The target is hydroxymyristoyl-ACP dehydratase from Thiodictyon.

Target sequence: MSGAGGFVIPGRHPALAGHFPNLPVVPGSLILEQVLAAWDGPFYALAFAKFHAPLSPNEPVQVRFEPPAGGAARADGLVAFRCLRANELICSGLIRVAPAQ

Starting nanobody, numbered sequentially along the chain: QVQLQESGGGLVQPGGSLRLSCAASGSVSSIFAMGWYRQAPGKQREQVATITVSGSTNYADSVKGRFTISRDNAKNTVYLQMNSLKPEDTAVYYCNAYLLSGNVYRSGSWGQGTQVTVSS

A model of the two together, with the target as the first chain:
């Protein structure tokens, strides 16, 4: 199955060391790494990202794409993504998956 | 490496019940969470329910109050009790596990699934 993604950042993840020893919040850059890892296709750019709520370690996250990988592409080459924790939107944005003109 | 085996699907009338099972074997210590996903024809696979090793659960809004996920730690098995089934629940149901991959747990390999058909 391609295009479906999910991730959990463990509390011991190296990117968390030294940044948040007593306030374990997952950095937005690490969340975006997981979004890009879940996208099973070409990638050219992050158009934008919006962070709606903090993510703690050990919380499962679902990543959804619109349109899904392998589906009908938008004419502008953009794909929307959404990250959900316990049905709450924590992150959303657009990635460019085809060359900009 | 973890193997997942789904079972318990079938044909049932609206309002009926089914219980799905997903048995995990292999390197089960690498599992952080397990869950059920479903895919209807022509639709994107969607998360139905998850349960973590600590017992925390999460459900899709469309199944809350009707479906219950549970875990038998001794058997490394998760169950999905599906009550008050509707035709909209018709789909192939897949079990998945969040497995350690490098420094992150990721949705792992998918089994072949078990068909659930709700029809009069």
């Amino acid at each position: 199955m391609s295009g479906a993604g999910g991730f959990v950042i463990p509390g011991r993840h190296p990117a968390l060391a030294g940044h948040f020893p007593n306030l374990p919040v997952v950095p937005g850059s690490l969340i975006l790494e997981q979004v890009l890892a879940a996208w099973d296709g070409p990638f050219y750019a992050l158009a934008f990202a919006k962070f709606h709520a903090p993510l703690s370690p050990n919380e499962p996250v679902q990543v959804r794409f619109e349109p899904p990988a392998g589906g009908a592409a938008r004419a502008d080459g953009l794909v929307a993504f959404r990250c959900l924790r316990a049905n709450e939107l924590i992150c959303s944005g657009l990635i460019r998956v085809a060359p900009a003109q | 490496q973890v193997q997942l085996q789904e079972s318990g699907g079938g044909l049932v009338q609206p309002g009926g019940s089914l219980r799905l099972s997903c048995a995990a074997s292999g390197s089960v210590s690498s599992i952080f969470a397990m869950g059920w996903y479903r895919q209807a024809p022509g639709k994107q696979r969607e998360q139905v329910a998850t349960i973590t090793v600590s017992g925390s659960t999460n459900y899709a809004d469309s199944v809350k109050g009707r479906f219950t996920i549970s875990r038998d730690n001794a058997k490394n098995t998760v169950y999905l009790q599906m009550n008050s089934l509707k035709p909209e629940d018709t789909a192939v149901y897949y079990c998945n596990a969040y497995l350690l991959s490098g420094n992150v747990y990721r949705s792992g390999s998918w089994g072949q699934g078990t068909q659930v058909t709700v029809s009069s």

All structures and binding effects described here are computed predictions, not laboratory measurements.

Q: The first trial makes Y59L in the binder's CDR2 loop and N103I and V104W in CDR3. Tyr59 makes a backbone hydrogen bond with target Asn87, Asn103 rests against target His13 and Pro14, and Val104 meets target Ile9 and Gln34. What happens?

A: The variant is predicted to bind much more weakly than the start, and has no reliable pose. Tryptophan may be too large for valine's space, though the other changes could contribute.

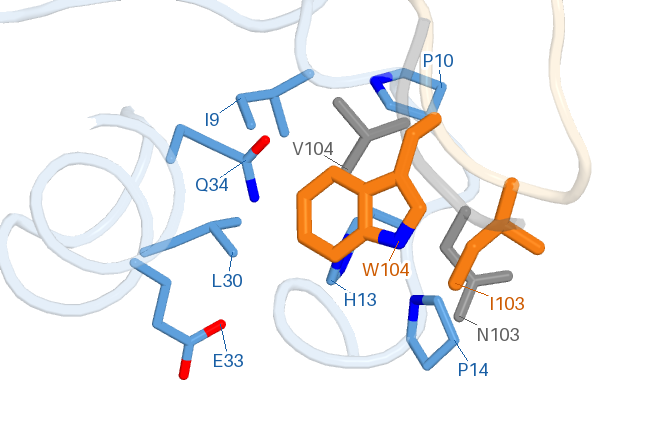
V104W and N103I near target Ile9, His13, Pro14 and Gln34, with old side chains gray, new ones orange and target residues blue. Only one of the repeated predictions is pictured each time, with dashes for its possible hydrogen bonds; a bond that most other predictions lack is treated as absent in the text.

Q: What about F32H in CDR1 with Y105M in CDR3? Phe32 touches target Val8 and Asn58. Tyr105 pairs its backbone with target Val8 and lies against Val8 and Pro10.

A: The pair is predicted to impair binding. His32 makes no lasting contact, Met105 keeps tyrosine's partners, and the framework contacts rearrange. A flexible methionine may cover Val8 and Pro10 less well than a flat ring.

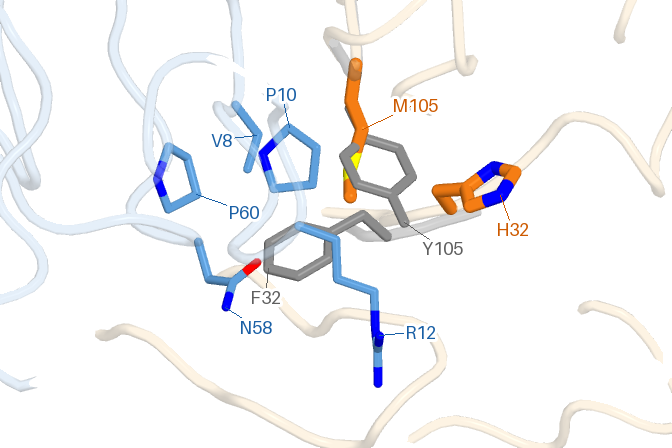
Y105M and F32H near target Val8, Pro10 and Asn58.

Q: Y105L and R106Y alter neighbors in CDR3. Tyr105 covers target Val8 and Pro10, while Arg106 hydrogen-bonds to Gln34 on a target helix. How does this fare?

A: Much weaker binding is predicted, with no dependable placement on the target. Losing the ring at 105, arginine's long polar reach, or both could be responsible.

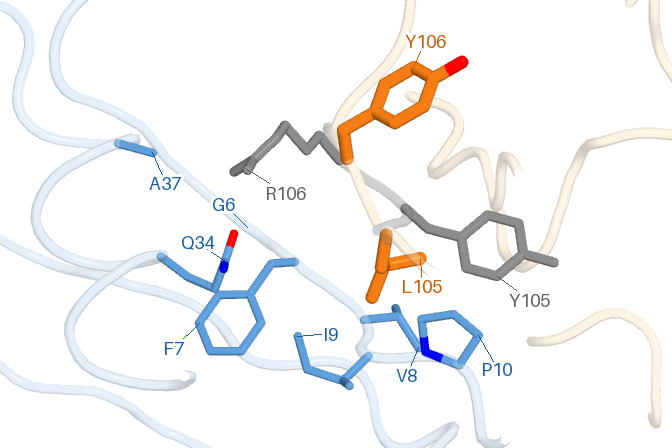
Y105L and R106Y overlaid on the earlier pose, near target Val8, Pro10 and Gln34.

Q: Next come N58D and Y59E in CDR2, with N103T. The binder's Asn58 touches target Ala86, Tyr59 bonds to target Asn87, and Asn103 meets target His13 and Pro14. What is the effect?

A: The changes are predicted to impair binding severely, leaving the pose uncertain. Adjacent negative charges may be costly to bury, but no contacts are available to check that.

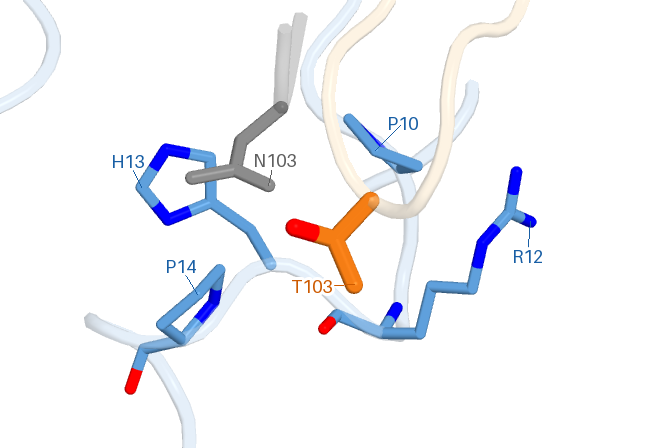
N103T overlaid on the earlier pose, near target His13 and Pro14.

Q: Suppose CDR3 takes N103M, V104F and Y105N. The old residues contact the target at His13 and Pro14, Ile9 and Gln34, and Val8 and Pro10, respectively. What follows?

A: This variant is predicted to bind far more weakly and finds no convincing pose. Phenylalanine may crowd position 104, while a small, polar asparagine would cover little of the nonpolar patch beneath 105.

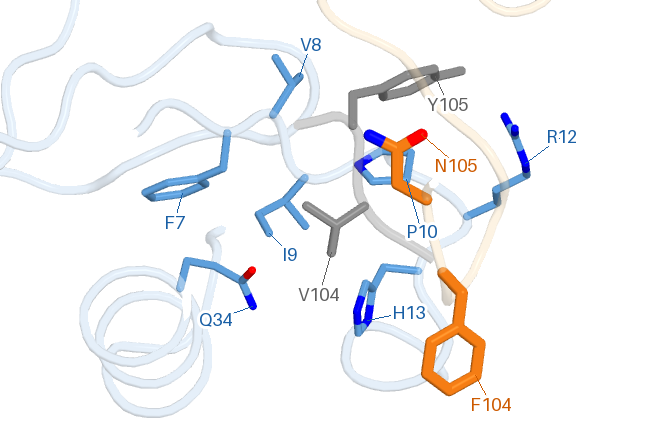
V104F and Y105N overlaid on the earlier pose, near target Val8, Ile9, Pro10 and Gln34.

Q: How do Y105K and S107A compare? Tyr105 lies over target Val8 and Pro10. Ser107, also in CDR3, pairs its backbone with target Gly6 and adds a side-chain hydrogen bond to that glycine's backbone.

A: They are predicted to impair binding greatly, and the pose is unresolved. Lysine would bring a charge to a nonpolar surface, and alanine lacks serine's hydroxyl; either could matter.

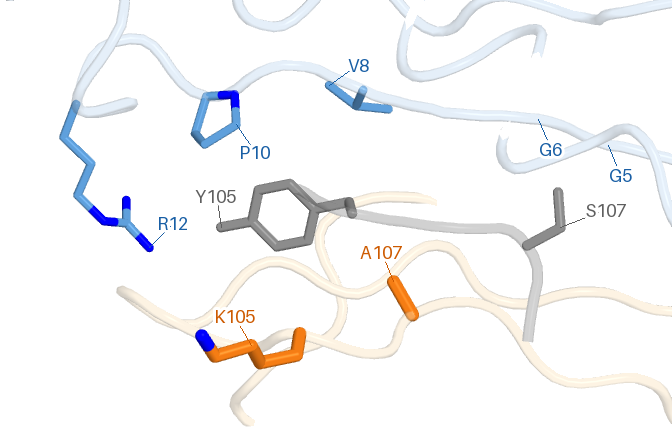
Y105K and S107A overlaid on the earlier pose, near target Gly6, Val8 and Pro10.

Q: T52L in CDR2 now joins Y105L and R106Y. Thr52 only grazes target Pro60, Tyr105 covers target Val8 and Pro10, and Arg106 bonds to target Gln34. Where does that lead?

A: Again the variant is predicted to bind much more weakly, without a trustworthy pose. The CDR3 pair fared similarly alone, so Leu52 offers no evident rescue.

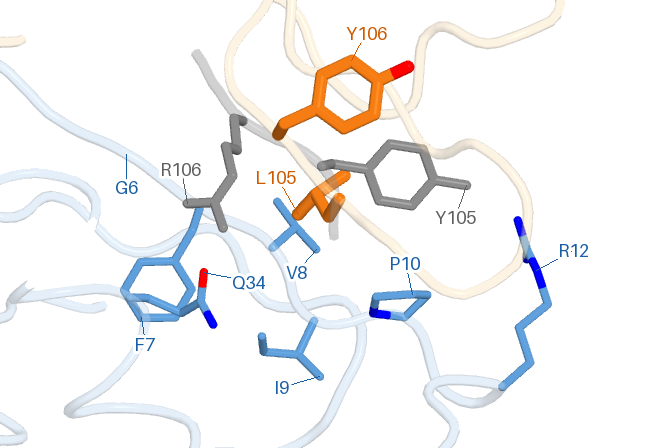
Y105L and R106Y overlaid on the earlier pose, near target Val8, Pro10 and Gln34.

Q: L100P and N103L both fall in CDR3. Leu100 has no lasting target contact, and Asn103 sits against target His13 and Pro14. What do they do?

A: They are predicted to improve binding, and both carry forward as the best design so far. Leu103 keeps the same partners, Val104 also reaches target Pro10, and framework Gln44 hydrogen-bonds to target Glu66. Leucine may suit the histidine and proline rings, while Pro100, still off the target, may stiffen the loop.

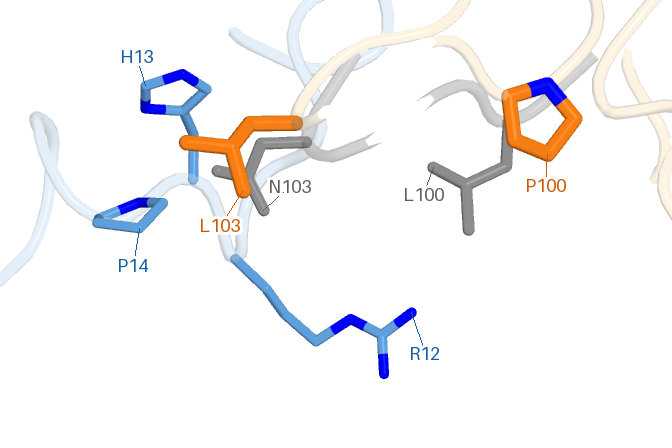
N103L and L100P near target His13 and Pro14.

Q: That design receives S101R, L103D and S107A in CDR3. Ser101 has no steady partner, Leu103 touches target His13 and Pro14, and Ser107 bonds to target Gly6. Does binding shift?

A: Predicted binding is about unchanged, so these changes are not kept. Arg101 stays off the target and Asp103 retains leucine's partners. Ala107 keeps the backbone pairing and adds target Ala4, while Arg106 reaches target Ala37 and Trp110 target Gly3. Neither a nonpolar 103 nor the hydroxyl at 107 seems essential.

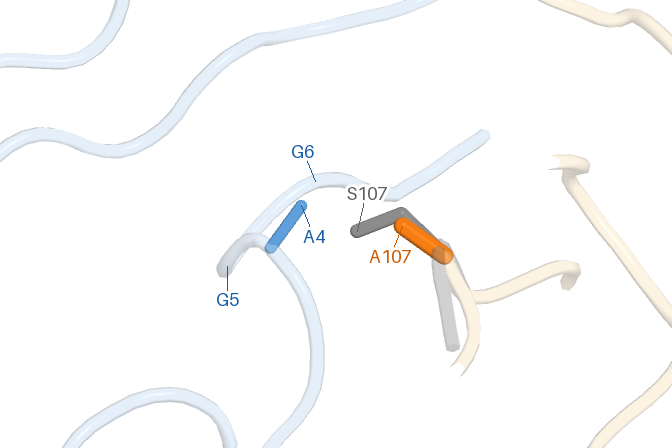
S107A near target Ala4, Gly5 and Gly6.

Q: What of F32G, S54G and S101R, one in each CDR? Phe32 contacts target Val8 and Asn58, whereas Ser54 and Ser101 make no persistent contact.

A: The variant is predicted to bind more tightly and becomes the best design so far, carrying all three changes. None of the new residues holds the target. Framework Tyr37, Arg45 and Gln47 gain contacts with target Gln62, Arg64 and Ala86, while others, including Gln44's bond, disappear. The contacts do not explain the gain, but Phe32 appears dispensable.

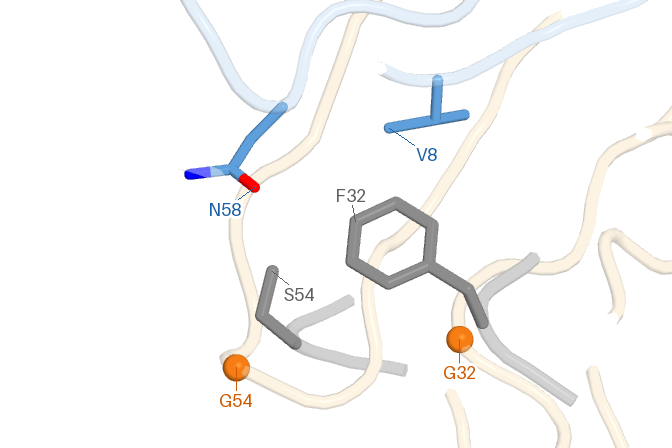
F32G and S54G near target Val8 and Asn58.

Q: Consider T50Q and Y59H in CDR2, with R106K. Thr50 rests on target Pro60, Tyr59 now just brushes target Ala86, and Arg106 bonds to target Gln34. What results?

A: The set is predicted to impair binding sharply. Each new residue keeps its predecessor's contact, and only Tyr37's contact with target Gln62 is lost. So little movement leaves the large drop unexplained.

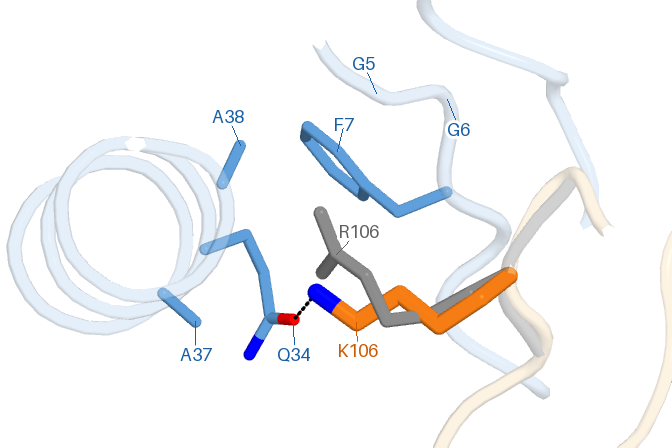
R106K near target Phe7, Gln34 and Ala37.

Q: Another trial combines N58V, L103H and R106T. The binder's Asn58 skims target Glu59, Leu103 meets target His13 and Pro14, and Arg106 bonds to target Gln34. How does it do?

A: It is predicted to bind more weakly than the best design so far. Val58 gains target Pro60 and Ala86, and His103 keeps its partners. Thr106 loses the hydrogen bond, probably being too short, and framework Arg45 and Gln47 lose contacts too.

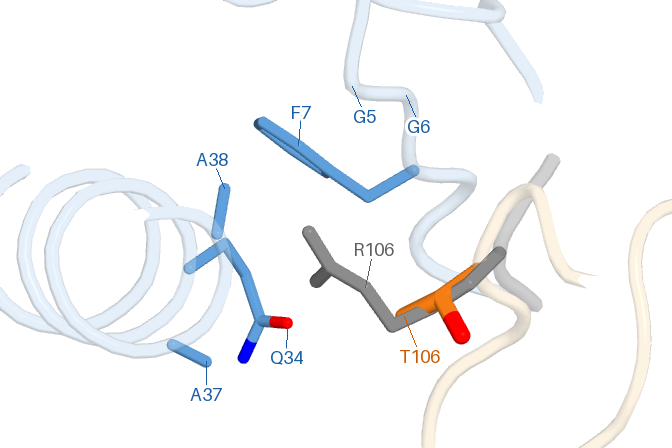
R106T near target Gly6, Phe7 and Gln34.

Q: And T52H with L103P? Thr52 lightly touches target Asn58, and Leu103 spans target His13 and Pro14.

A: Weaker binding is predicted. His52 gains a hydrogen bond to target Asn58 and Trp110 reaches target Met1, but Pro103 retains only His13. Reduced coverage or a constrained loop backbone may outweigh the additions.

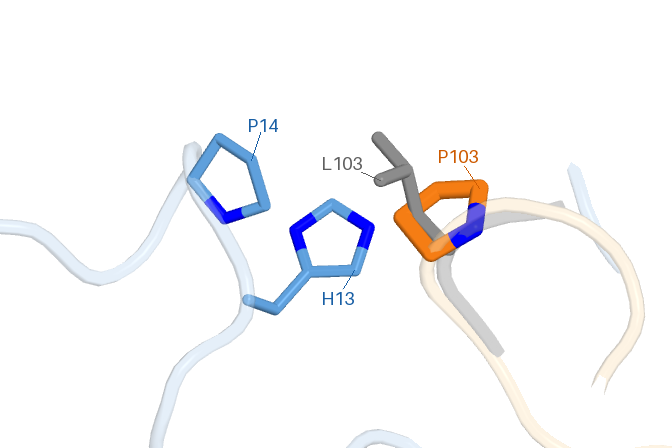
L103P near target His13 and Pro14.

Q: Y105R and R106E put a positive charge where tyrosine covers target Val8 and Pro10, and a negative one where arginine bonds to target Gln34. What is the outcome?

A: The variant is predicted to bind far more weakly, and its placement is uncertain. Arginine probably suits the nonpolar patch poorly, and glutamate cannot donate a hydrogen bond as Arg106 does.

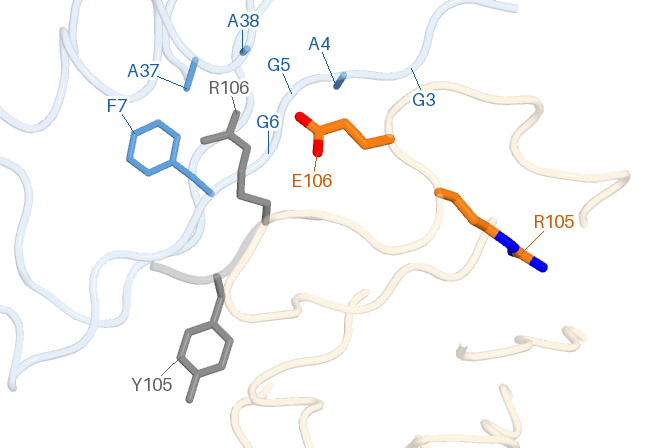
R106E and Y105R overlaid on the earlier pose, near target Gly6, Phe7 and Ala37.

Q: What happens with Y98R, R106P and S107H in CDR3? Tyr98 lies across target Gly6, Phe7, Val8 and Pro60. Arg106 bonds to target Gln34, and Ser107 to target Gly6.

A: Together they are predicted to impair binding heavily, with no credible pose. Arg98 would place a charge on a largely nonpolar surface, and Pro106 could distort the backbone that pairs with the target strand.

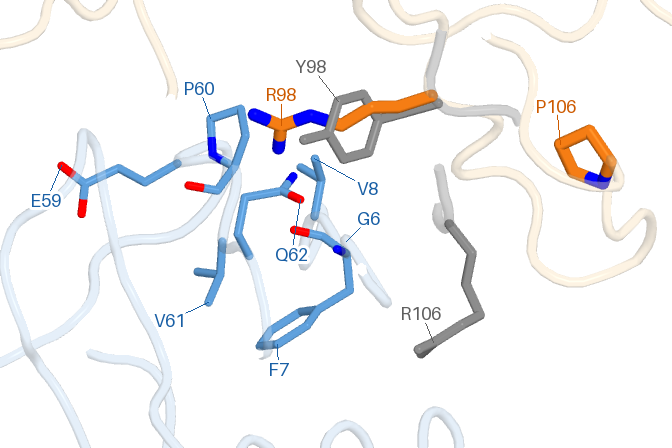
Y98R and R106P overlaid on the earlier pose, near target Gly6, Phe7, Val8 and Pro60.

Q: Now take T50V, Y59D and S107L. Thr50 touches target Pro60, Tyr59 grazes target Ala86, and Ser107 bonds to target Gly6 through backbone and side chain. How do they fare?

A: These changes are predicted to improve binding, and all enter the best design so far. Val50 stays on Pro60, Asp59 makes a backbone hydrogen bond with target Asn87, and Leu107 keeps the backbone pairing while covering target Gly5 and Gly6. Framework contacts shift, with Gln44 regaining target Glu66 and Pro68. Valine may match proline's nonpolar ring, and leucine may fill space left by the glycines, though no change is tested alone.

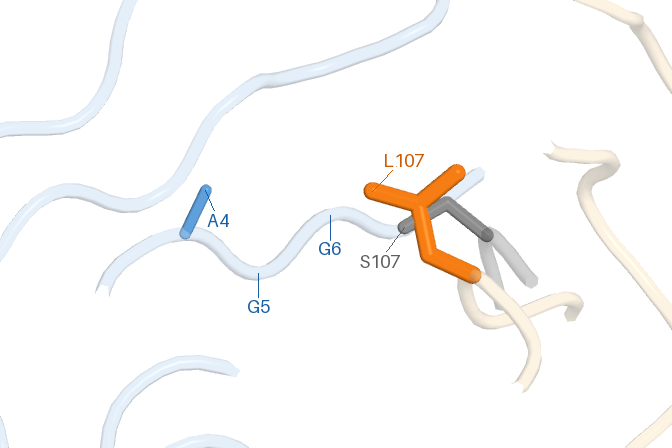
S107L near target Ala4, Gly5 and Gly6.

Q: That design takes V50W, Y98L and L103A. Val50 meets target Pro60, Tyr98 spans target Gly6 to Val8 plus Pro60, and Leu103 touches target His13 and Pro14. What changes?

A: The variant is predicted to bind more weakly. Trp50 and Leu98 both lose Pro60, Ala103 loses Pro14, and Tyr105 no longer rests against target Val8. Tryptophan may not fit, and the smaller residues probably leave gaps.

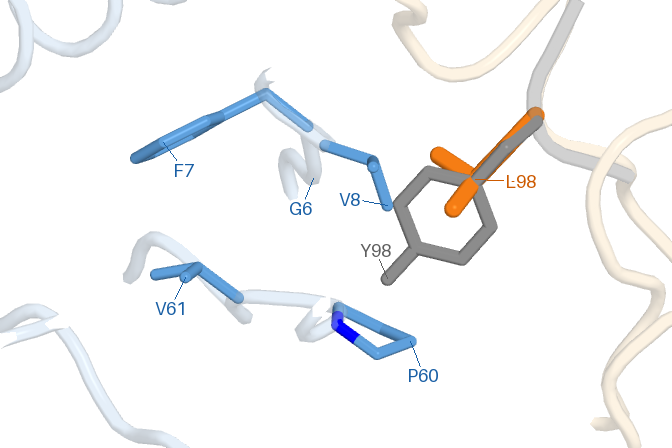
Y98L near target Gly6, Phe7, Val8 and Pro60.

Q: What do T52V and Y105V do? Thr52 now lies against target Pro60, and Tyr105 pairs with target Val8 while covering Val8 and Pro10.

A: They are predicted to impair binding greatly. Val52 moves to target Asn58, and framework contacts shift toward target Arg64. Val105 keeps the backbone pairing but loses Pro10, suggesting that pairing cannot make up for the missing ring.

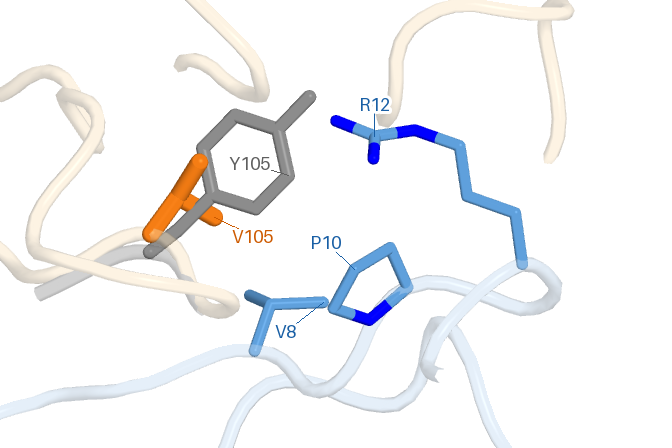
Y105V near target Val8, Pro10 and Arg12.

The best design overall carries F32G, T50V, S54G, Y59D, L100P, S101R, N103L and S107L. It has a confidently modelled interface and is predicted to bind much more tightly than the start.

Final sequence: QVQLQESGGGLVQPGGSLRLSCAASGSVSSIGAMGWYRQAPGKQREQVAVITVGGSTNDADSVKGRFTISRDNAKNTVYLQMNSLKPEDTAVYYCNAYLPRGLVYRLGSWGQGTQVTVSS

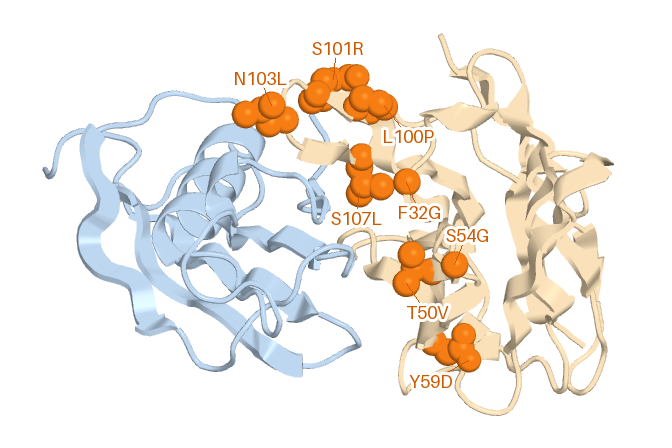
The final complex, with the target pale blue, the binder pale orange and side chains that differ from the start as orange spheres.

The predictions favor a CDR3 that pairs its backbone, at 105 and 107, with target Val8 and Gly6. They favor tyrosine at 98 and 105 over the nonpolar surface around target Phe7, Val8, Pro10 and Pro60, a compact valine at 104, and leucine at 103 and 107, although both of those tolerate some variation. Arginine is preferred at 106, even though its bond to target Gln34 is not among the final steady contacts. In CDR2, small side chains at 50 and 52 suit target Pro60, while 59 holds target Asn87 through a backbone bond. Framework Gln44 and Gln47 add support at target Glu66 and Gln62.

The predictions argue against large aromatics at 50 or 104, proline or alanine at 103, and replacing Thr52, Tyr98, Tyr105 or Arg106. Because every trial combines changes, each preference remains an inference.